# Nanobody design against a ferritin-like domain-containing protein

The target was a ferritin-like domain-containing protein: MNTQKISDRMKQSPLHQLFVEEIQDIYWAEKHLLKALPKMAEAATSTELRKAFEDHLDITQIHVERLERVFASLDEKAETKTCEALKGLIREADEIIDDTEEGTMVRDCGLILAAQKVEHYEIATYGTLRTLAAIMGHKEAQELLQATLDEEHSADVELTQVAMSFVNEEAMSER

The starting binder was this nanobody, numbered sequentially along its chain: DVQLVESGGGLVQPGGSLRLSCAASESNFDIYIMAWYRQGPGEQRELVAVIFPAGGTKYADSVKGRFTISRDNAKNMVYLLMSNLRPEDTAVYYCNRHKGGPWGQGTQVTVSS

All structures and binding effects described here were computed, not measured.

## 1. Design A54K

The binder's Ala54, in CDR2, had no assignable contacts because the starting nanobody could not be placed reliably. With A54K, predicted binding improved, making this the current lead. Lys54 only grazed the target's Glu65, so the benefit may have come from general attraction to an acidic surface.

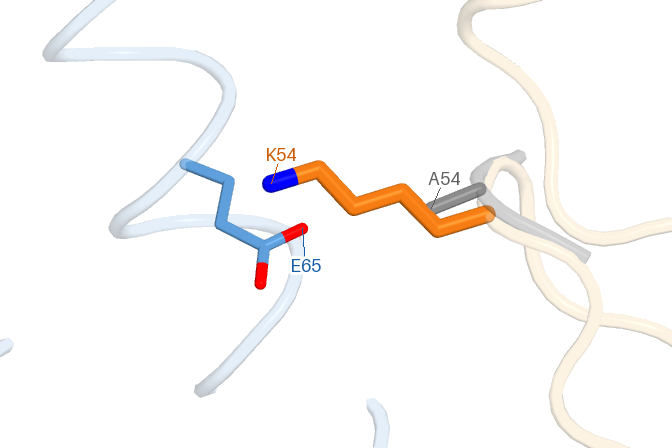
A54K beside target Glu65, with the old side chain gray, the new one orange and target residues blue. Dashes in these pictures mark polar contacts in a single prediction; the text goes by what most predictions agree on, which may be fewer bonds.

## 2. Design T57I

The binder's Thr57, in CDR2, had no lasting target contact. On a quick look, T57I seemed neutral for predicted binding and was not kept. Isoleucine found no partner either, which probably explained the indifference.

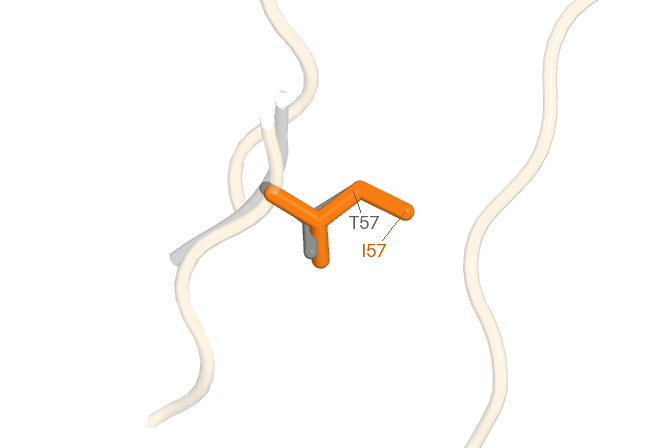
T57I, with no target residue near enough to draw.

## 3. Design F52V

Phe52, in the binder's CDR2, rested against target Asp58 and Ile62. In the predictions, F52V appeared neutral, and the current lead stood. Valine still met Ile62, suggesting that the aromatic ring was dispensable.

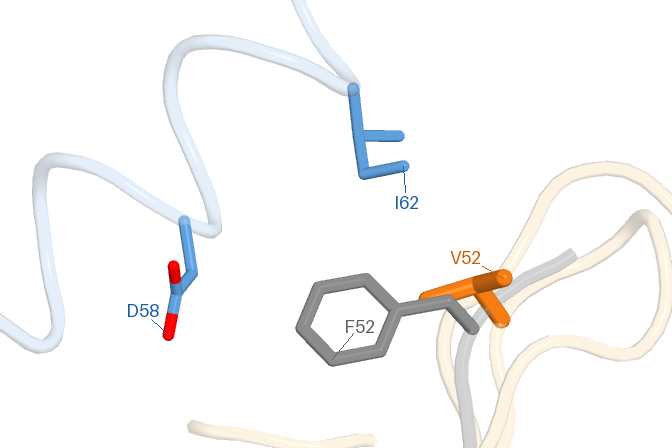
F52V with target Asp58 and Ile62.

## 4. Design Y32Q

Tyr32, in the binder's CDR1, lay against target Ala147. The computed verdict on Y32Q was an improved binder, which became the current lead. Gln32 hydrogen-bonded to target Arg66, while binder Ile31 lost its backbone bond there. Binder Asn28 traded a hydrogen bond to target Glu143 for bonds to Arg69 and Glu140, plus contact with Leu144. A slimmer, flexible side chain may have let the loop settle better.

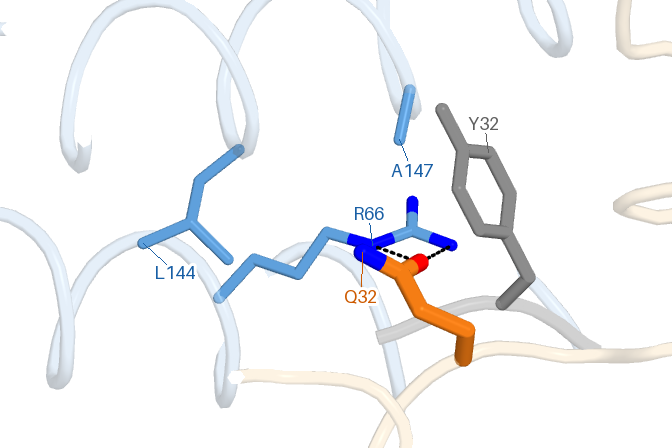
Y32Q with target Arg66, Leu144 and Ala147.

## 5. Design P53M

Pro53, in the binder's CDR2, touched target Ile62. The P53M change hurt predicted binding and was dropped. Methionine reached both Ile62 and Arg66, but binder Asn28 lost its hold on target Arg69, Glu140 and Leu144. Proline's rigidity may have helped position the neighboring loop.

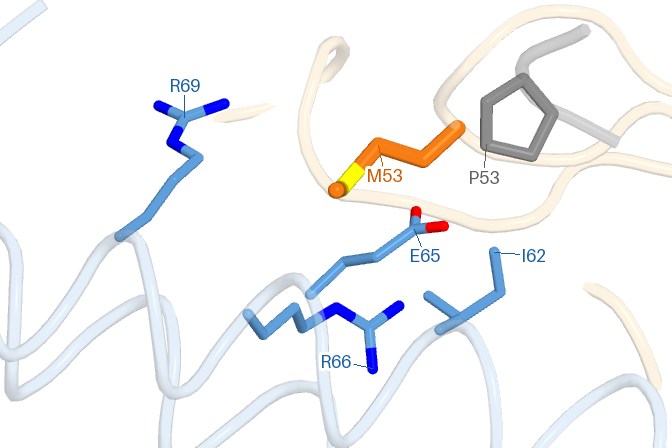
P53M with target Ile62, Glu65, Arg66 and Arg69.

## 6. Design N28K

Asn28, in the binder's CDR1, hydrogen-bonded to target Arg69 and Glu140 and nestled against Leu144. With N28K, predicted binding weakened sharply, so asparagine stayed. Lysine merely brushed target Glu143, and binder Gln32 lost its bond to target Arg66. A short amide can both donate and accept hydrogen bonds, a role that a long, positive side chain probably could not fill.

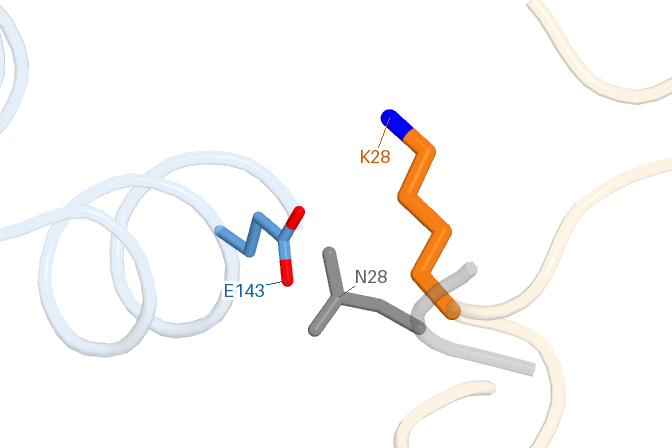
N28K near target Glu143, with the old binder overlaid on the new pose.

## 7. Design Q32Y with K99R

Binder Gln32 hydrogen-bonded to target Arg66. Lys99, in CDR3, touched target Glu151, hydrogen-bonded to Ser154 and formed a salt bridge with Glu158. Together, Q32Y and K99R seemed to hurt predicted binding badly, and neither was kept.

Arg99 preserved the salt bridge and bonded to Ser154 through its backbone. Tyr32 returned to target Ala147, and binder Asn28 lost the contacts gained in design 4. That reversal plausibly contributed, although arginine's share could not be separated.

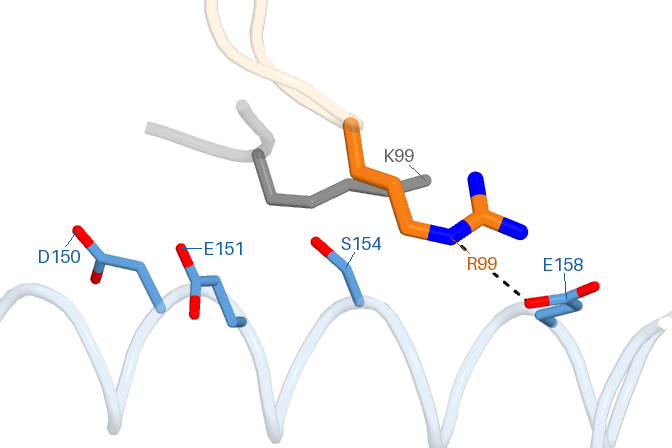
K99R with target Asp150, Glu151, Ser154 and Glu158.

## 8. Design R97N with K99L

In the binder's CDR3, Arg97 touched target Ala147 and paired with Asp150, while Lys99 engaged target Glu151, Ser154 and Glu158. As modelled, R97N with K99L appeared to compromise binding severely, and both were discarded. The nanobody could no longer be placed with confidence. Removing two positive charges facing an acidic stretch was a possible cause, but neither mutation was tested alone.

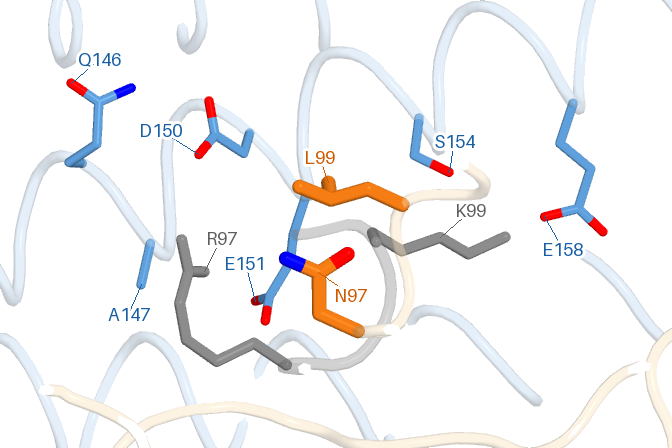
R97N and K99L with target Ala147, Asp150, Glu151, Ser154 and Glu158.

## 9. Design F52N

In the current lead, Phe52 lay against target Asp58 and Ile59. The computed verdict on F52N was an equivalent binder, so phenylalanine remained. Asparagine made no persistent contact, binder Ile33 left target Ile59, and binder Lys58 lost its salt bridge to target Asp58. These contacts apparently mattered little here.

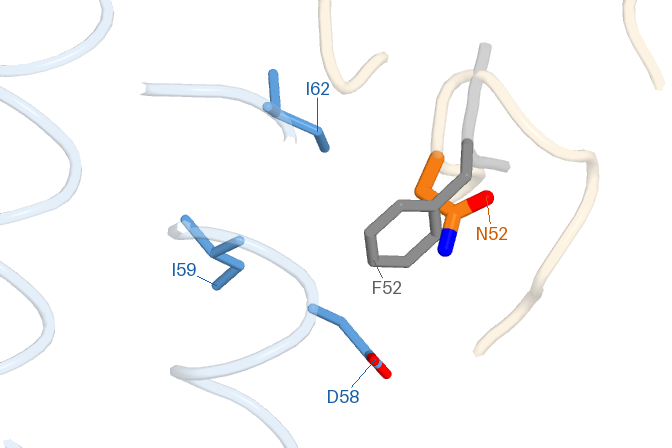
F52N with target Asp58, Ile59 and Ile62.

## 10. Design I33Q

Ile33, in the binder's CDR1, sat against target Ile59 and Ile62. The I33Q change greatly hurt predicted binding and was rejected. Glutamine only skimmed those residues and Asp58. Binder Lys99 lost target Ser154, and binder Arg97, though pairing with target Glu151, approached the like-charged Arg66. A polar amide probably suited this hydrophobic patch poorly, unsettling the wider interface.

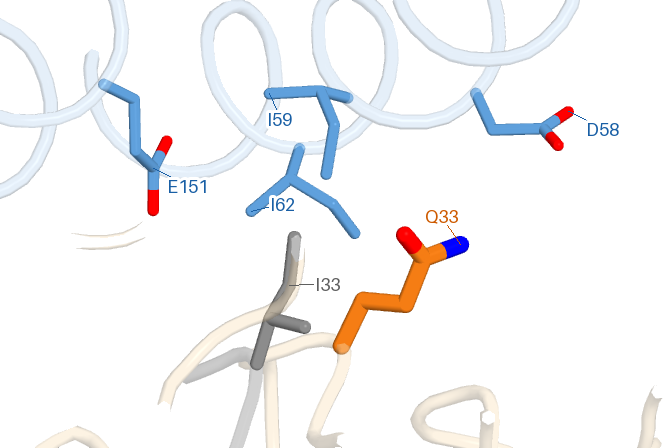
I33Q with target Asp58, Ile59, Ile62 and Glu151.

## 11. Design F52L

Binder Phe52 still contacted target Asp58 and Ile59. With F52L, predicted binding held steady, and the current lead was unchanged. Leucine found no stable partner, and binder Lys58 again parted from target Asp58, reinforcing the inference that neither the ring nor that bridge was essential.

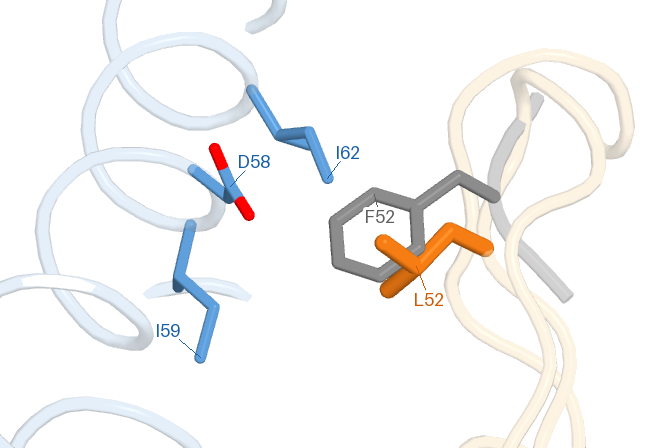
F52L with target Asp58, Ile59 and Ile62.

## 12. Design Q32M with K99V

Binder Gln32 bonded to target Arg66, and binder Lys99 engaged target Glu151, Ser154 and Glu158. Q32M with K99V seemed to help predicted binding, and both entered the current lead.

Met32 settled on target Ala147, and Val99 on target Asp150 and Ser154. Binder Ile31 regained its backbone bond to target Arg66, and binder Lys54 formed a salt bridge with target Glu65, although binder Arg97 left Ala147 and Asp150. Better nonpolar fit may have outweighed the lost polar bonds, but neither mutation could be credited alone.

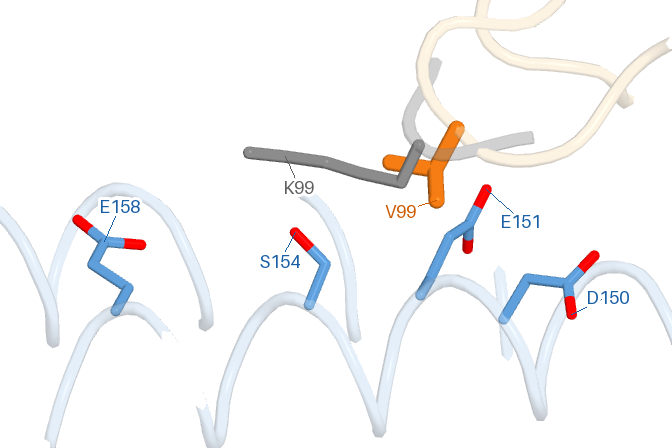
K99V with target Asp150, Glu151, Ser154 and Glu158.

## 13. Design G56M

Gly56, in the binder's CDR2, made no consistent target contact. In the predictions, G56M appeared to boost binding, and it was carried forward. Methionine reached target Asp58, and binder Phe52 added contact with target Ile62. The longer side chain likely extended the buried surface.

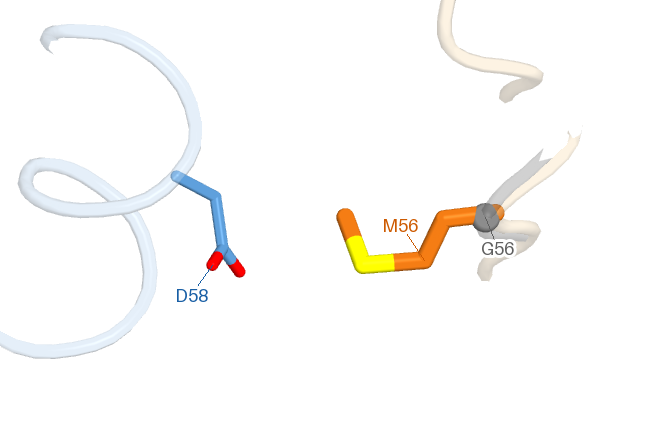
G56M with target Asp58.

## 14. Design F52W

Binder Phe52 now touched target Asp58, Ile59 and Ile62. The computed verdict on F52W was an impaired binder, which was set aside. Tryptophan made only glancing contact with all three, and the binder's Ile33, Lys58 and Val99 each lost a contact. Since smaller residues had been tolerated earlier, excess bulk was the likely problem.

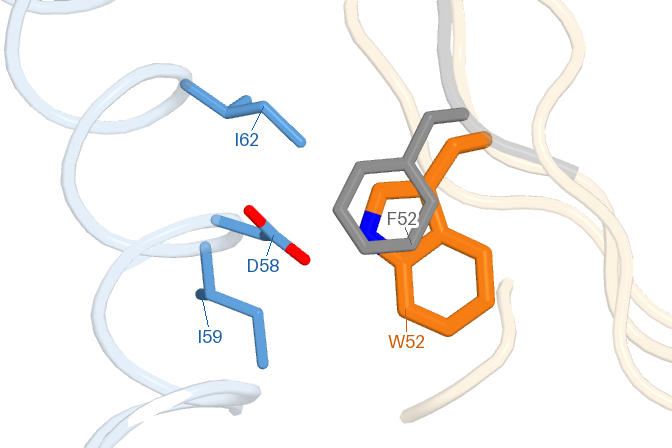
F52W with target Asp58, Ile59 and Ile62.

## 15. Design I33M

Binder Ile33 rested on target Ile59 and Ile62. The I33M change hurt predicted binding, so isoleucine stayed. Methionine kept both contacts and added target Glu151, while binder Lys58 lost its previously dispensable bridge to target Asp58. The contacts did not explain the decline, though isoleucine's compact, branched shape may have fitted better.

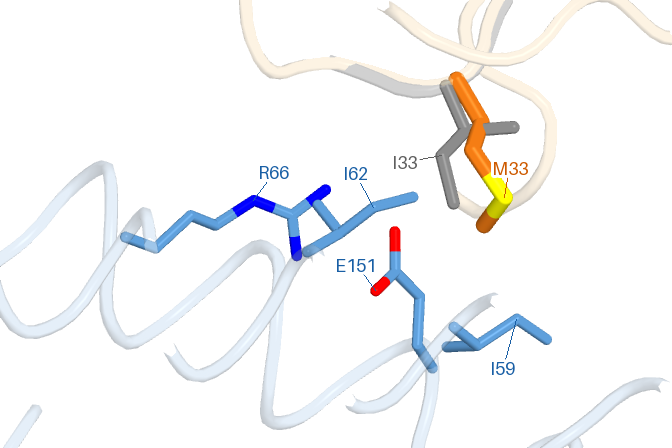
I33M with target Ile59, Ile62, Arg66 and Glu151.

## 16. Design R97Y

Binder Arg97 now formed a salt bridge with target Glu143. With R97Y, predicted binding weakened, and arginine was retained. Tyrosine established no lasting contact, so losing the charge pair was the probable cost.

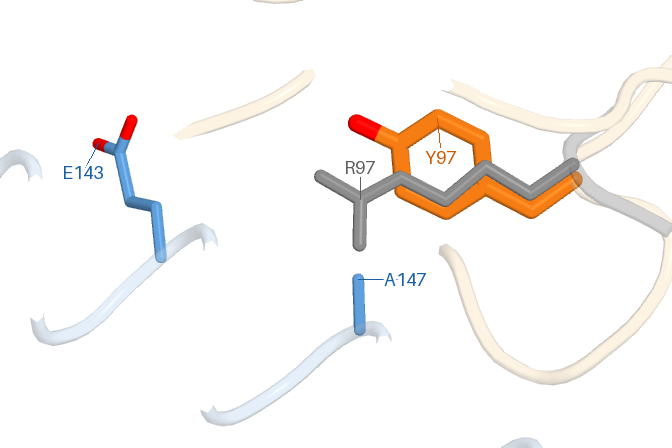
R97Y with target Glu143 and Ala147.

## 17. Design S27G

Ser27, in the binder's CDR1, only grazed target Glu143. S27G seemed neutral for predicted binding and was not adopted. Glycine brushed the same residue, suggesting a peripheral position. Binder Arg97 regained a salt bridge to target Asp150 without evident benefit.

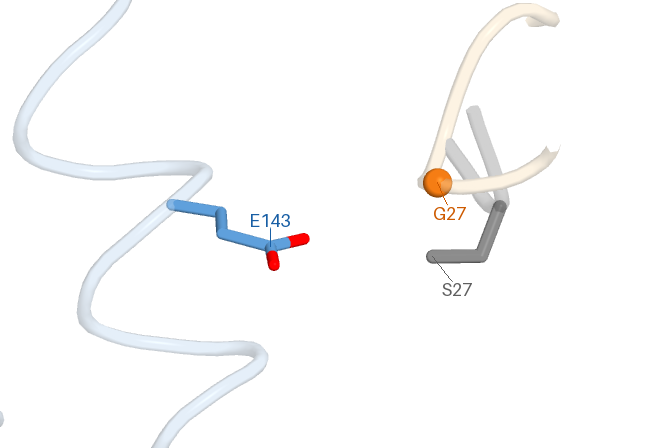
S27G with target Glu143.

## What this target wanted from a binder

Design 13 was the best overall, carrying Y32M, A54K, G56M and K99V. It had a confidently modelled interface and was predicted to bind far better than the start.

Its sequence was: DVQLVESGGGLVQPGGSLRLSCAASESNFDIMIMAWYRQGPGEQRELVAVIFPKGMTKYADSVKGRFTISRDNAKNMVYLLMSNLRPEDTAVYYCNRHVGGPWGQGTQVTVSS

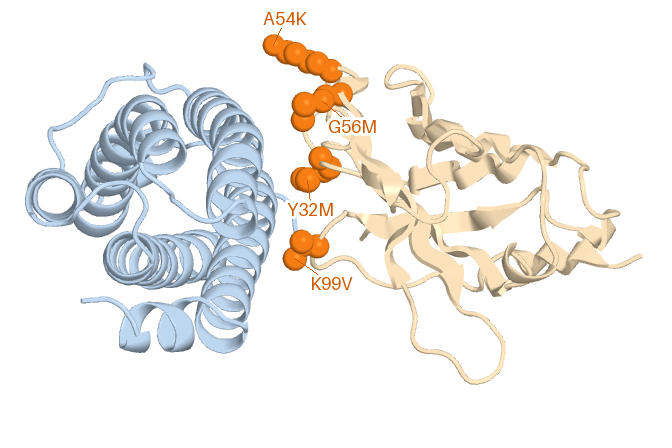
The whole final complex, with the target pale blue, the binder pale orange and side chains differing from the start as orange spheres.

The predictions most clearly favored two CDR1 anchors: a small amide at binder position 28, hydrogen-bonding to target Arg69 and a nearby glutamate, and a branched hydrophobic residue at 33, covering target Ile59 and Ile62. Between them, binder Asp30 paired with target Arg69, and binder Ile31 lay along target Glu65, Arg66 and Arg69.

Around those anchors, they favored positive charges at binder positions 54 and 97, facing target Glu65 and Glu143, along with proline at 53 and methionine at 56. Met32 and Val99 were favored as a pair, against the target helix spanning Ala147 to Ser154.

Binder positions 27 and 57 tolerated the mutations tried, and 52 accepted smaller residues. The predictions argued against lysine at 28, glutamine or methionine at 33, tryptophan at 52, methionine at 53, and removing the charge at 97.